User: How does a nanobody grip a small protein surface where hydrophobic side chains, charged groups and exposed backbone lie side by side? My target is a bacterial carrier domain-containing protein.

Target sequence: MERTEILSIMNAIMAKKGRAEITDESQATRDVNFRSLDFSEAALRIEMKIDRELTFDAASMRKIETVKDVLDFFEEATKPA

Starting nanobody: EVQLVESGGGLVQPGGSLTLSCAASGSTSSIEVTAWYRQAPGKKRELVAGIFILGTTVYMDSVKGRFTISRDNAKNSVYLQMNSLRAEDTAVYYCAAGFWLIGLPPEEFDYWGQGTLVTVSS

Structure prediction before any mutation:
Amino acid sequence: MERTEILSIMNAIMAKKGRAEITDESQATRDVNFRSLDFSEAALRIEMKIDRELTFDAASMRKIETVKDVLDFFEEATKPA
Amino acid sequence: EVQLVESGGGLVQPGGSLTLSCAASGSTSSIEVTAWYRQAPGKKRELVAGIFILGTTVYMDSVKGRFTISRDNAKNSVYLQMNSLRAEDTAVYYCAAGFWLIGLPPEEFDYWGQGTLVTVSS
């Protein structure tokens, strides 16, 4: 899945909750108010779009702090084998 | 304002099974993610599994296919089903909960239980 599509999904969640659009991927997820619940919702929407369940690895999750890290994570997780 | 209580630890033979429980009480509506950590003697505390409130799960590689994390919303409880246990799984298991974290770093969890001991020994 392309990074622009992943960011669009994240911003659809932000808009639904009345939050500002994410425009700077270098910011920490907490600083843009993208929380644990929002990550879980984004994962579900992505799974529905690609029609497969994502399995998340603990080592990869440890690296996630910024919006960029979320985009990198989902881009990698949605790559064809 | 949130209390977490682990239970289900004990002594089990290699290849055996245990179910750990983490019961939450207090202001539980603020919990968006719950995780199990473990710490063996002389080792760093490590993430075992996590579950986000909408059902997304995370596992460490060595437990995939053997451990299953699940949630019961009605009981405010999270479970860790541990199958095919090995000596390397011996540790104190801790439950942790929060709402800001995505990467699940231990220093960012708001609430921790006291731990429950799991011993895998012949």
């Amino acid at each position: 899945m392309e990074r622009t599509e992943i960011l669009s999904i994240m911003n659809a969640i932000m808009a639904k909750k009345g939050r500002a659009e994410i425009t700077d991927e270098s910011q920490a997820t907490r600083d843009v108010n993208f929380r644990s619940l929002d990550f879980s919702e984004a994962a579900l929407r992505i799974e529905m779009k690609i029609d497969r369940e994502l399995t998340f690895d603990a080592a990869s999750m440890r690296k996630i702090e910024t919006v960029k890290d979320v985009l990198d994570f989902f881009e990698e997780a949605t790559k064809p084998a | 304002e949130v209390q977490l209580v682990e239970s289900g630890g004990g002594l089990v033979q290699p290849g055996g099974s245990l179910t750990l429980s983490c019961a939450a009480s207090g202001s539980t509506s603020s919990i968006e993610v719950t995780a199990w950590y473990r710490q063996a003697p002389g080792k760093k505390r490590e993430l075992v599994a996590g579950i986000f409130i909408l059902g997304t799960t995370v596992y460490m590689d060595s437990v995939k296919g053997r451990f299953t994390i699940s949630r019961d919303n009605a009981k405010n409880s999270v479970y860790l089903q541990m199958n095919s246990l090995r000596a390397e799984d011996t540790a104190v298991y801790y439950c942790a909960a929060g709402f800001w974290l995505i990467g699940l770093p231990p220093e960012e969890f708001d609430y921790w239980g006291q731990g429950t001991l799991v011993t895998v020994s012949s």

Reply: It has to cover the hydrophobic groups while giving any polar group it buries a partner in place of water. The structures and outcomes discussed here are all computed predictions about the interface, not measurements. Residues are numbered sequentially along each chain, rather than by an antibody scheme.

User: With the starting nanobody as the current lead, what happens on changing its glutamate 32 to asparagine, in CDR1?

Reply: Predicted affinity falls sharply. Glu32 rests against target Ser36 and Leu37 and hydrogen bonds to the Leu37 backbone. The shorter asparagine may not reach that far, but this candidate has no reliable bound structure to confirm it.

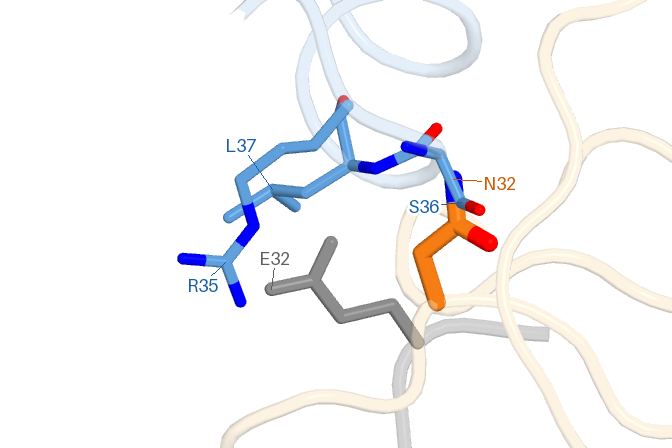
Glutamate 32 to asparagine, overlaid on the earlier pose, with the old side chain gray, the new one orange, and target Arg35, Ser36 and Leu37 blue. These views use one predicted model apiece and draw its polar contacts as dashes; the description keeps to bonds found in a majority of the models.

User: What about glycine 55 to lysine together with threonine 56 to glutamate, in CDR2?

Reply: There is a large fall in predicted affinity. Gly55 only grazes target Ser40, while Thr56 lies against target Phe56. Two long, charged side chains may be hard to fit beside this partly hydrophobic patch, though their placement is uncertain and neither edit can be blamed alone.

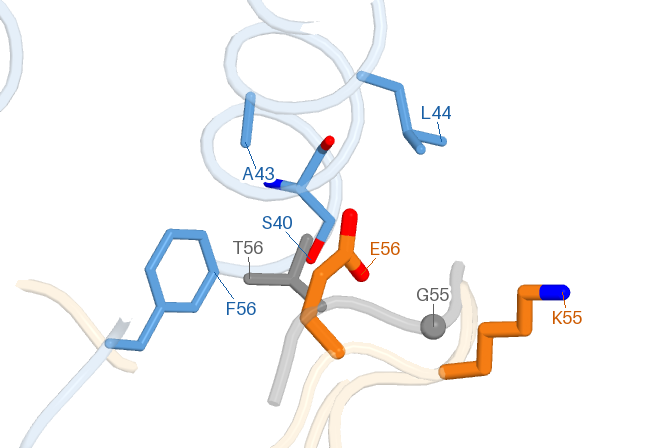
Glycine 55 to lysine and threonine 56 to glutamate, near target Ser40, Ala43, Leu44 and Phe56.

User: And proline 105 to arginine, in CDR3?

Reply: Predicted affinity rises, and this candidate becomes the current lead. Pro105 has no consistent contact, whereas Arg105 hydrogen bonds to the backbone of target Arg62 and Ile64. Binder Gly103 also gains a backbone bond with that Arg62. Arginine's length and hydrogen bond donors probably let it reach carbonyls that proline cannot use.

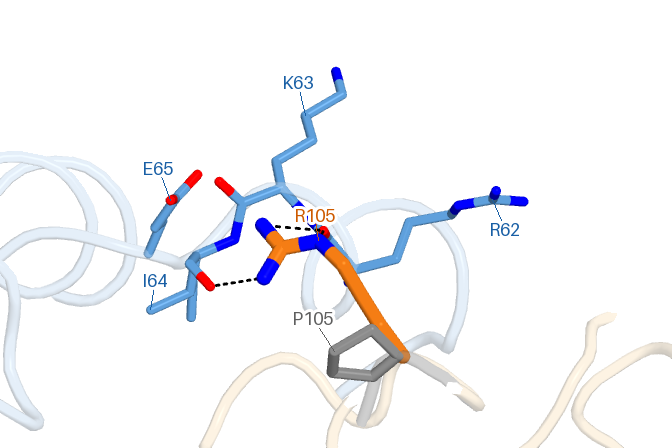
Proline 105 to arginine, beside target Arg62, Lys63, Ile64 and Glu65.

User: In the same loop, how does phenylalanine 99 to valine fare?

Reply: Predicted affinity falls, so the edit is dropped. Both residues make the same hydrogen bonds to target Ser36 through their backbone, so the contacts do not explain the difference. Valine branches close to the main chain, which might suit this stretch of loop less well.

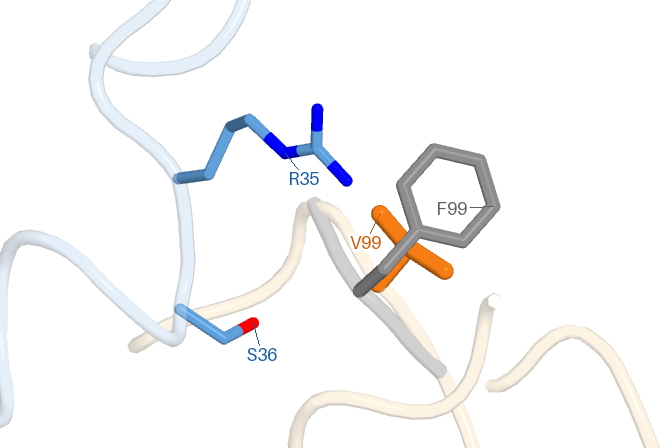
Phenylalanine 99 to valine, with target Arg35 and Ser36.

User: What does leucine 54 to isoleucine do in CDR2?

Reply: It makes predicted affinity fall steeply. Leu54 nestles among target Leu37, Ser40, Glu41 and Leu44, while the isoleucine candidate cannot be placed on the target with confidence. Since the two side chains are isomers, the likely issue is shape: this surface seems to care where the branch sits.

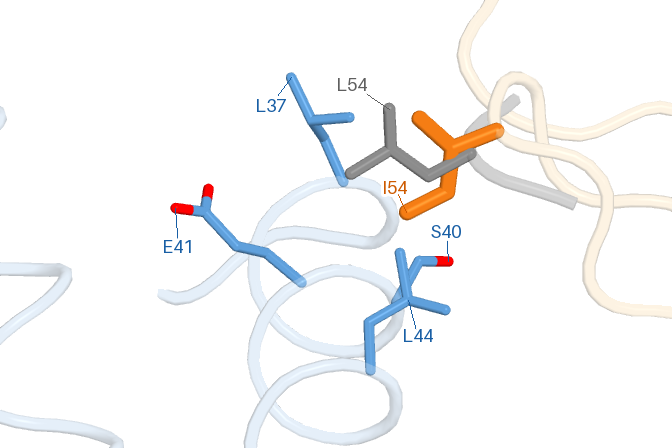
Leucine 54 to isoleucine, among target Leu37, Ser40, Glu41 and Leu44.

User: Suppose the edit is phenylalanine 99 to serine?

Reply: Predicted affinity rises, and Ser99 joins Arg105 in the current lead. Serine keeps the backbone bonds to target Ser36 and adds a hydrogen bond to target Arg35. Binder Trp100 gains a backbone bond to Ser36 too, although binder Gly103 loses its bond to target Arg62. A small hydroxyl side chain appears to suit this polar spot better than phenylalanine or valine.

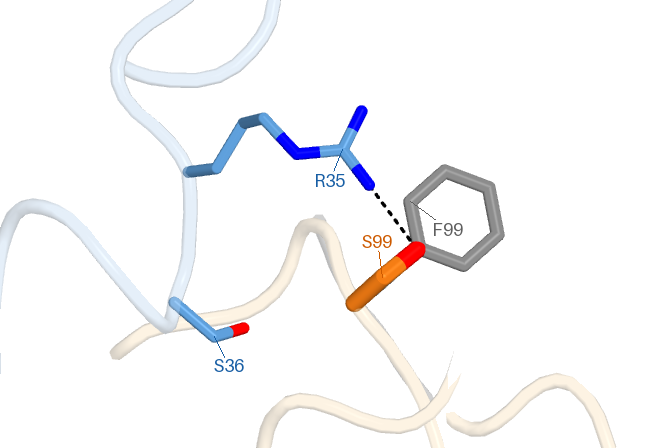
Phenylalanine 99 to serine, with target Arg35 and Ser36.

User: How about isoleucine 102 to asparagine, also in CDR3?

Reply: Here predicted affinity falls. Ile102 sits in a largely hydrophobic cluster of target Thr29, Phe34, Phe39 and Ile64, and asparagine trades that packing for a hydrogen bond to Thr29. Binder Leu101 picks up contact with Phe39 and Ile64, apparently without making up for a polar amide in a greasy site. Ile102 stays.

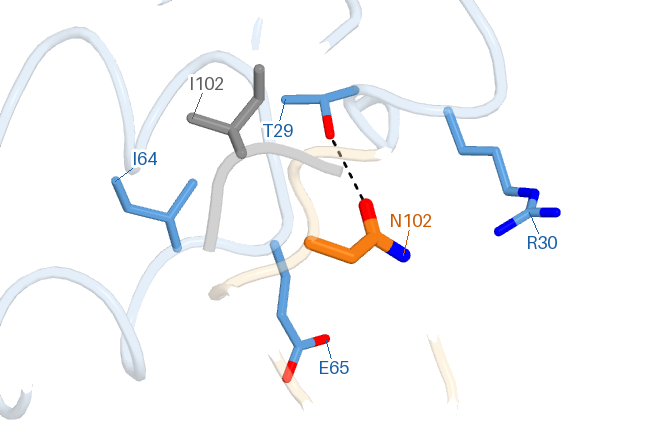
Isoleucine 102 to asparagine, with the old binder overlaid on the new pose, near target Thr29, Arg30, Ile64 and Glu65.

User: And next door, leucine 101 to asparagine?

Reply: Predicted affinity rises, making this candidate the current lead. Either residue bonds to target Ser36 through its backbone, and the one addition is binder Ile102 touching target Arg35. Leucine has no steady packing partner in the preceding lead, so a smaller polar residue may cost little and help the loop settle.

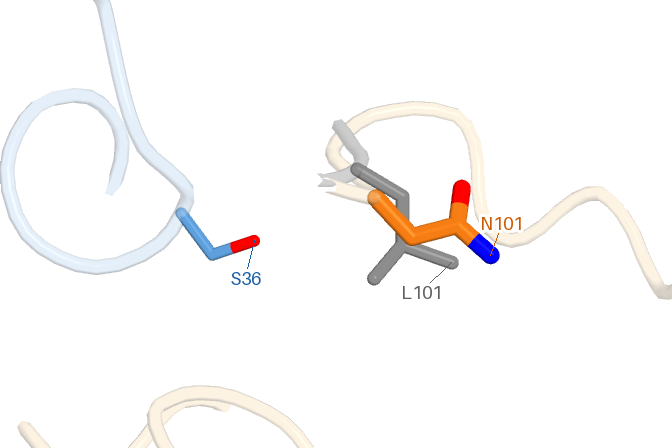
Leucine 101 to asparagine, beside target Ser36.

User: What follows from asparagine 101 to threonine plus glycine 103 to serine?

Reply: The pair brings a rise in predicted affinity, and both edits are carried forward. Thr101 keeps the backbone bond to target Ser36. Where Gly103 only skims the surface, Ser103 presses against target Arg62, as binder Arg105 now does. This may outweigh the contacts lost between binder Leu54 and target Leu44, and between binder Ile102 and target Arg35. The credit cannot be divided between the edits.

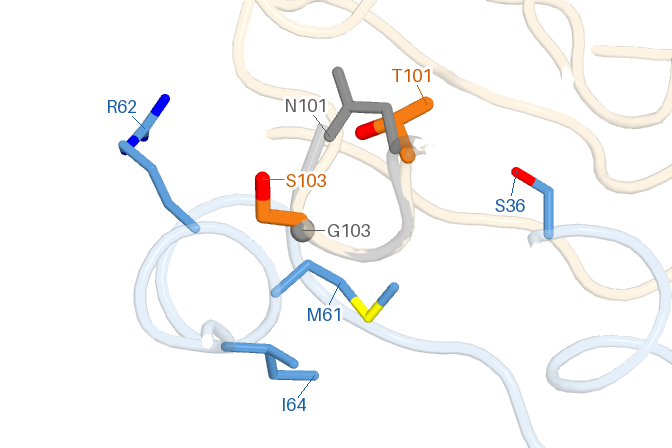
Asparagine 101 to threonine and glycine 103 to serine, with target Ser36, Met61, Arg62 and Ile64.

User: Back in CDR2, what about valine 58 to asparagine?

Reply: Predicted affinity falls a long way. Val58 fits against target Phe56, Asp57, Ala58 and Met61, and asparagine retains only Phe56 and Met61. Binder Trp100 also loses touch with target Asn33 and Arg35. The amide probably pays to shed its water without finding a hydrogen bond in return.

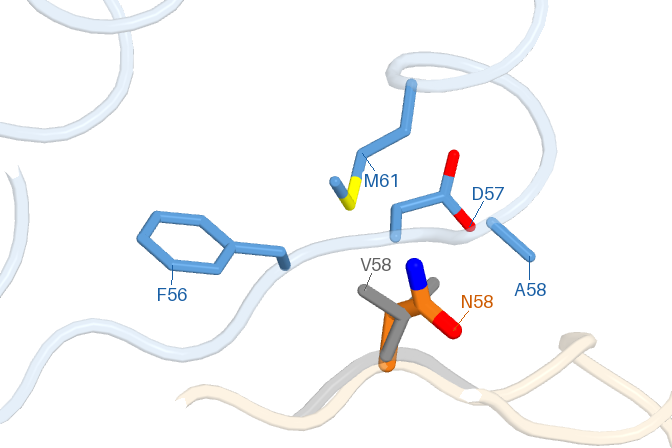
Valine 58 to asparagine, against target Phe56, Asp57, Ala58 and Met61.

User: What if CDR3 takes the reverse edit, arginine 105 to proline?

Reply: Predicted affinity falls heavily. In the current lead, Arg105 bonds to the backbone of target Arg62, lies along that residue and forms a salt bridge with target Glu65. Proline offers none of this, which agrees with the earlier comparison at this position.

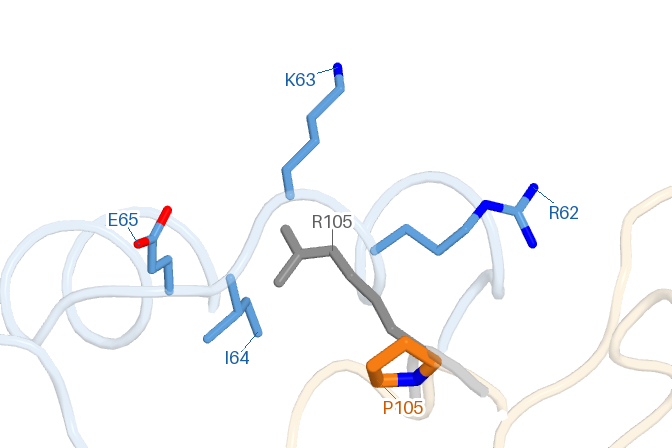
Arginine 105 to proline, beside target Arg62, Lys63, Ile64 and Glu65.

User: How do valine 58 to tryptophan and serine 99 to tyrosine do together?

Reply: They produce a steep fall in predicted affinity. Trp58 touches the same target residues as valine, but target Ala58 loses its contact with binder Leu47 and its backbone bond with binder Tyr59. Tyr99 leans on target Arg35 without serine's hydrogen bond. Extra bulk may be prying the surfaces apart, though either edit could be responsible.

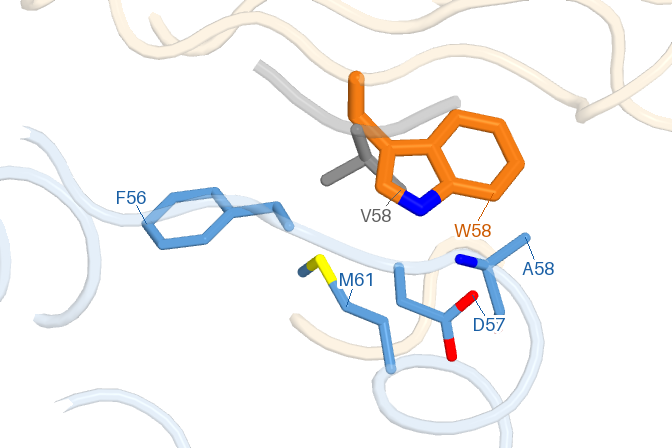
Valine 58 to tryptophan, against target Phe56, Asp57, Ala58 and Met61.

User: And glutamate 108 to tyrosine, further along CDR3?

Reply: Predicted affinity falls sharply. Glu108 merely brushes target Arg30, while tyrosine contacts target Glu65 and hydrogen bonds to it. Meanwhile, binder Arg105 loses its packing against target Arg62. The ring may disturb that arginine, or the lost negative charge may matter, but the contacts alone do not explain so large an effect.

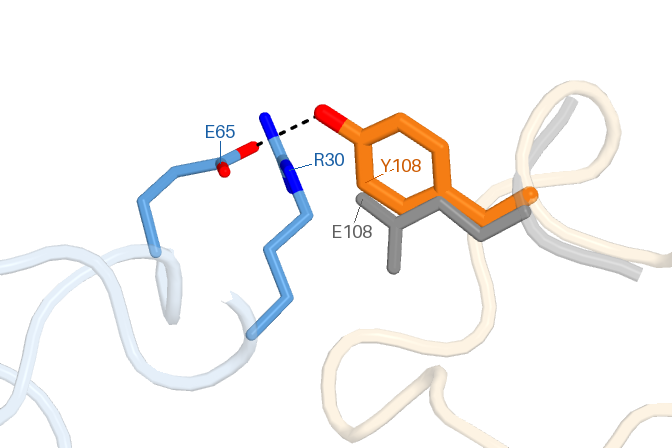
Glutamate 108 to tyrosine, with target Arg30 and Glu65.

User: What is the effect of threonine 101 to histidine?

Reply: Predicted affinity falls far below that of the current lead. His101 keeps the backbone bond to target Ser36, but binder Ser99 loses its bond to target Arg35 and its backbone pairing with Ser36. Despite new contacts from binder residues 102 to 104, the ring seems to shift the loop at the expense of that polar network.

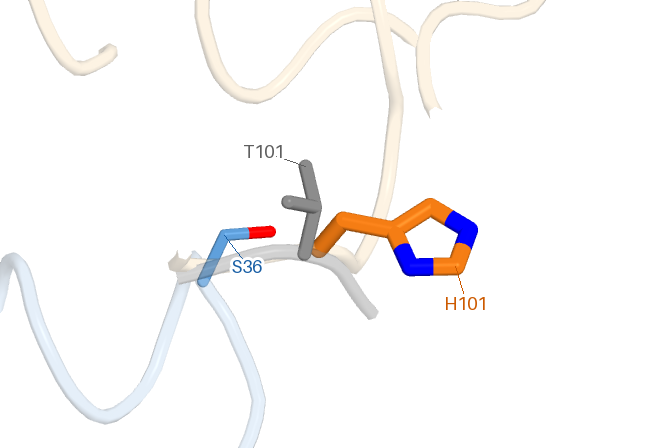
Threonine 101 to histidine, beside target Ser36.

User: How does isoleucine 53 to leucine fare in CDR2?

Reply: Predicted affinity is essentially unchanged, so the current lead keeps Ile53. Isoleucine has only glancing contact with target Leu37 and Ser40. Leucine settles against Leu37, and binder Thr56 gains a hydrogen bond to Ser40, but these additions bring no clear benefit.

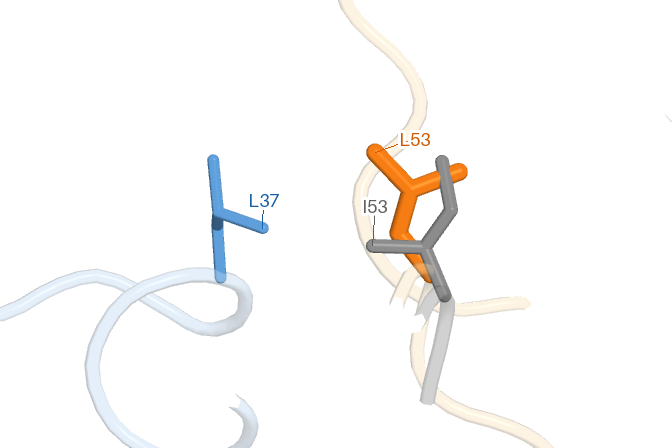
Isoleucine 53 to leucine, beside target Leu37.

User: What about serine 103 to isoleucine, in CDR3?

Reply: The fall in predicted affinity is large. Ser103 lies against target Arg62, and with isoleucine no dependable binding arrangement emerges. Since glycine and serine are both accommodated, there may be too little room for a bigger, branched side chain.

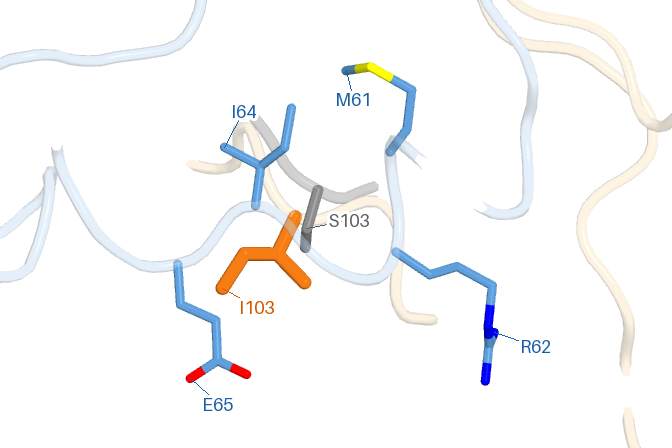
Serine 103 to isoleucine, near target Met61, Arg62, Ile64 and Glu65.

User: And isoleucine 53 to tryptophan in CDR2, combined with tryptophan 100 to aspartate in CDR3?

Reply: Predicted affinity falls steeply. Trp100 spans target Arg30, Asn33 and Arg35, and of these aspartate keeps only Arg35, while bonding to the backbone of target Ser36. Trp53 gains packing against target Leu37, but binder Glu32 loses its salt bridge with Arg35. Removing the broad ring at 100 is a plausible cause, though the paired edits leave that open.

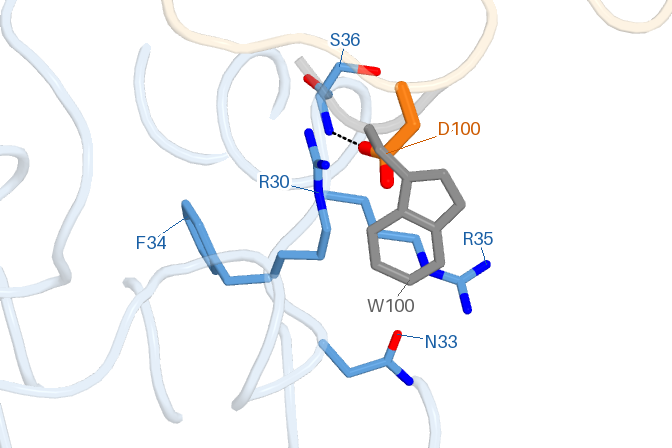
Tryptophan 100 to aspartate, with target Arg30, Asn33, Phe34, Arg35 and Ser36.

User: Which candidate ranks highest overall?

Reply: It is the one carrying phenylalanine 99 to serine, leucine 101 to threonine, glycine 103 to serine and proline 105 to arginine, all in CDR3. Its predicted affinity is far above that of the starting nanobody, and its interface is modelled with confidence.

Its sequence: EVQLVESGGGLVQPGGSLTLSCAASGSTSSIEVTAWYRQAPGKKRELVAGIFILGTTVYMDSVKGRFTISRDNAKNSVYLQMNSLRAEDTAVYYCAAGSWTISLRPEEFDYWGQGTLVTVSS

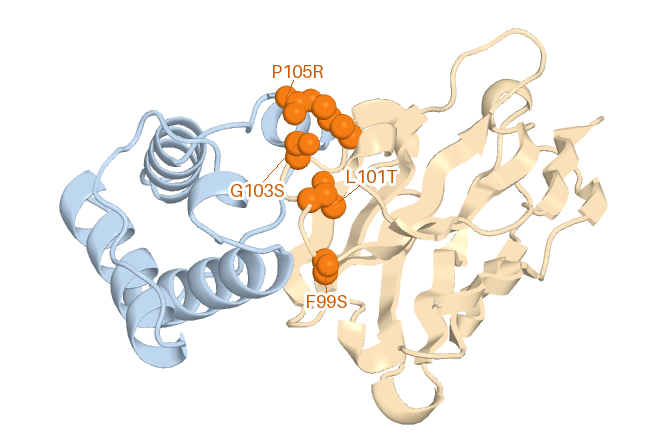
The whole final complex, with the target pale blue, the binder pale orange, and side chains that differ from the start as orange spheres.

User: So what does this target want from a binder?

Reply: The predictions favor closely fitted hydrophobic side chains at the core. Binder Leu54 meets target Leu37, binder Val58 meets target Phe56 and Met61, and binder Ile102 meets target Phe34, Phe39 and Ile64. Binder Phe52 adds packing, and the backbones of binder Thr57 and Tyr59 pair with target Phe56, although no candidate varies those positions.

Around target Arg35 and Ser36, they favor a polar network built from the binder's acidic Glu32, a small hydroxyl at 99 and a compact polar residue at 101, probably helped by the broad ring of Trp100. Near target Arg62 and Glu65, they favor a small binder residue at 103 and an arginine at 105 that reaches both backbone and carboxylate, with binder Glu108 retained.

They disfavor polar amides at binder positions 58 and 102, altered branching at 54, a shorter neutral side chain at 32, and added bulk at 101, 103 or 108. Paired charges at 55 and 56 and paired aromatics at 58 and 99 also fare poorly. An extra contact does not by itself raise predicted affinity, so each should be weighed against the packing and hydrogen bonds it displaces.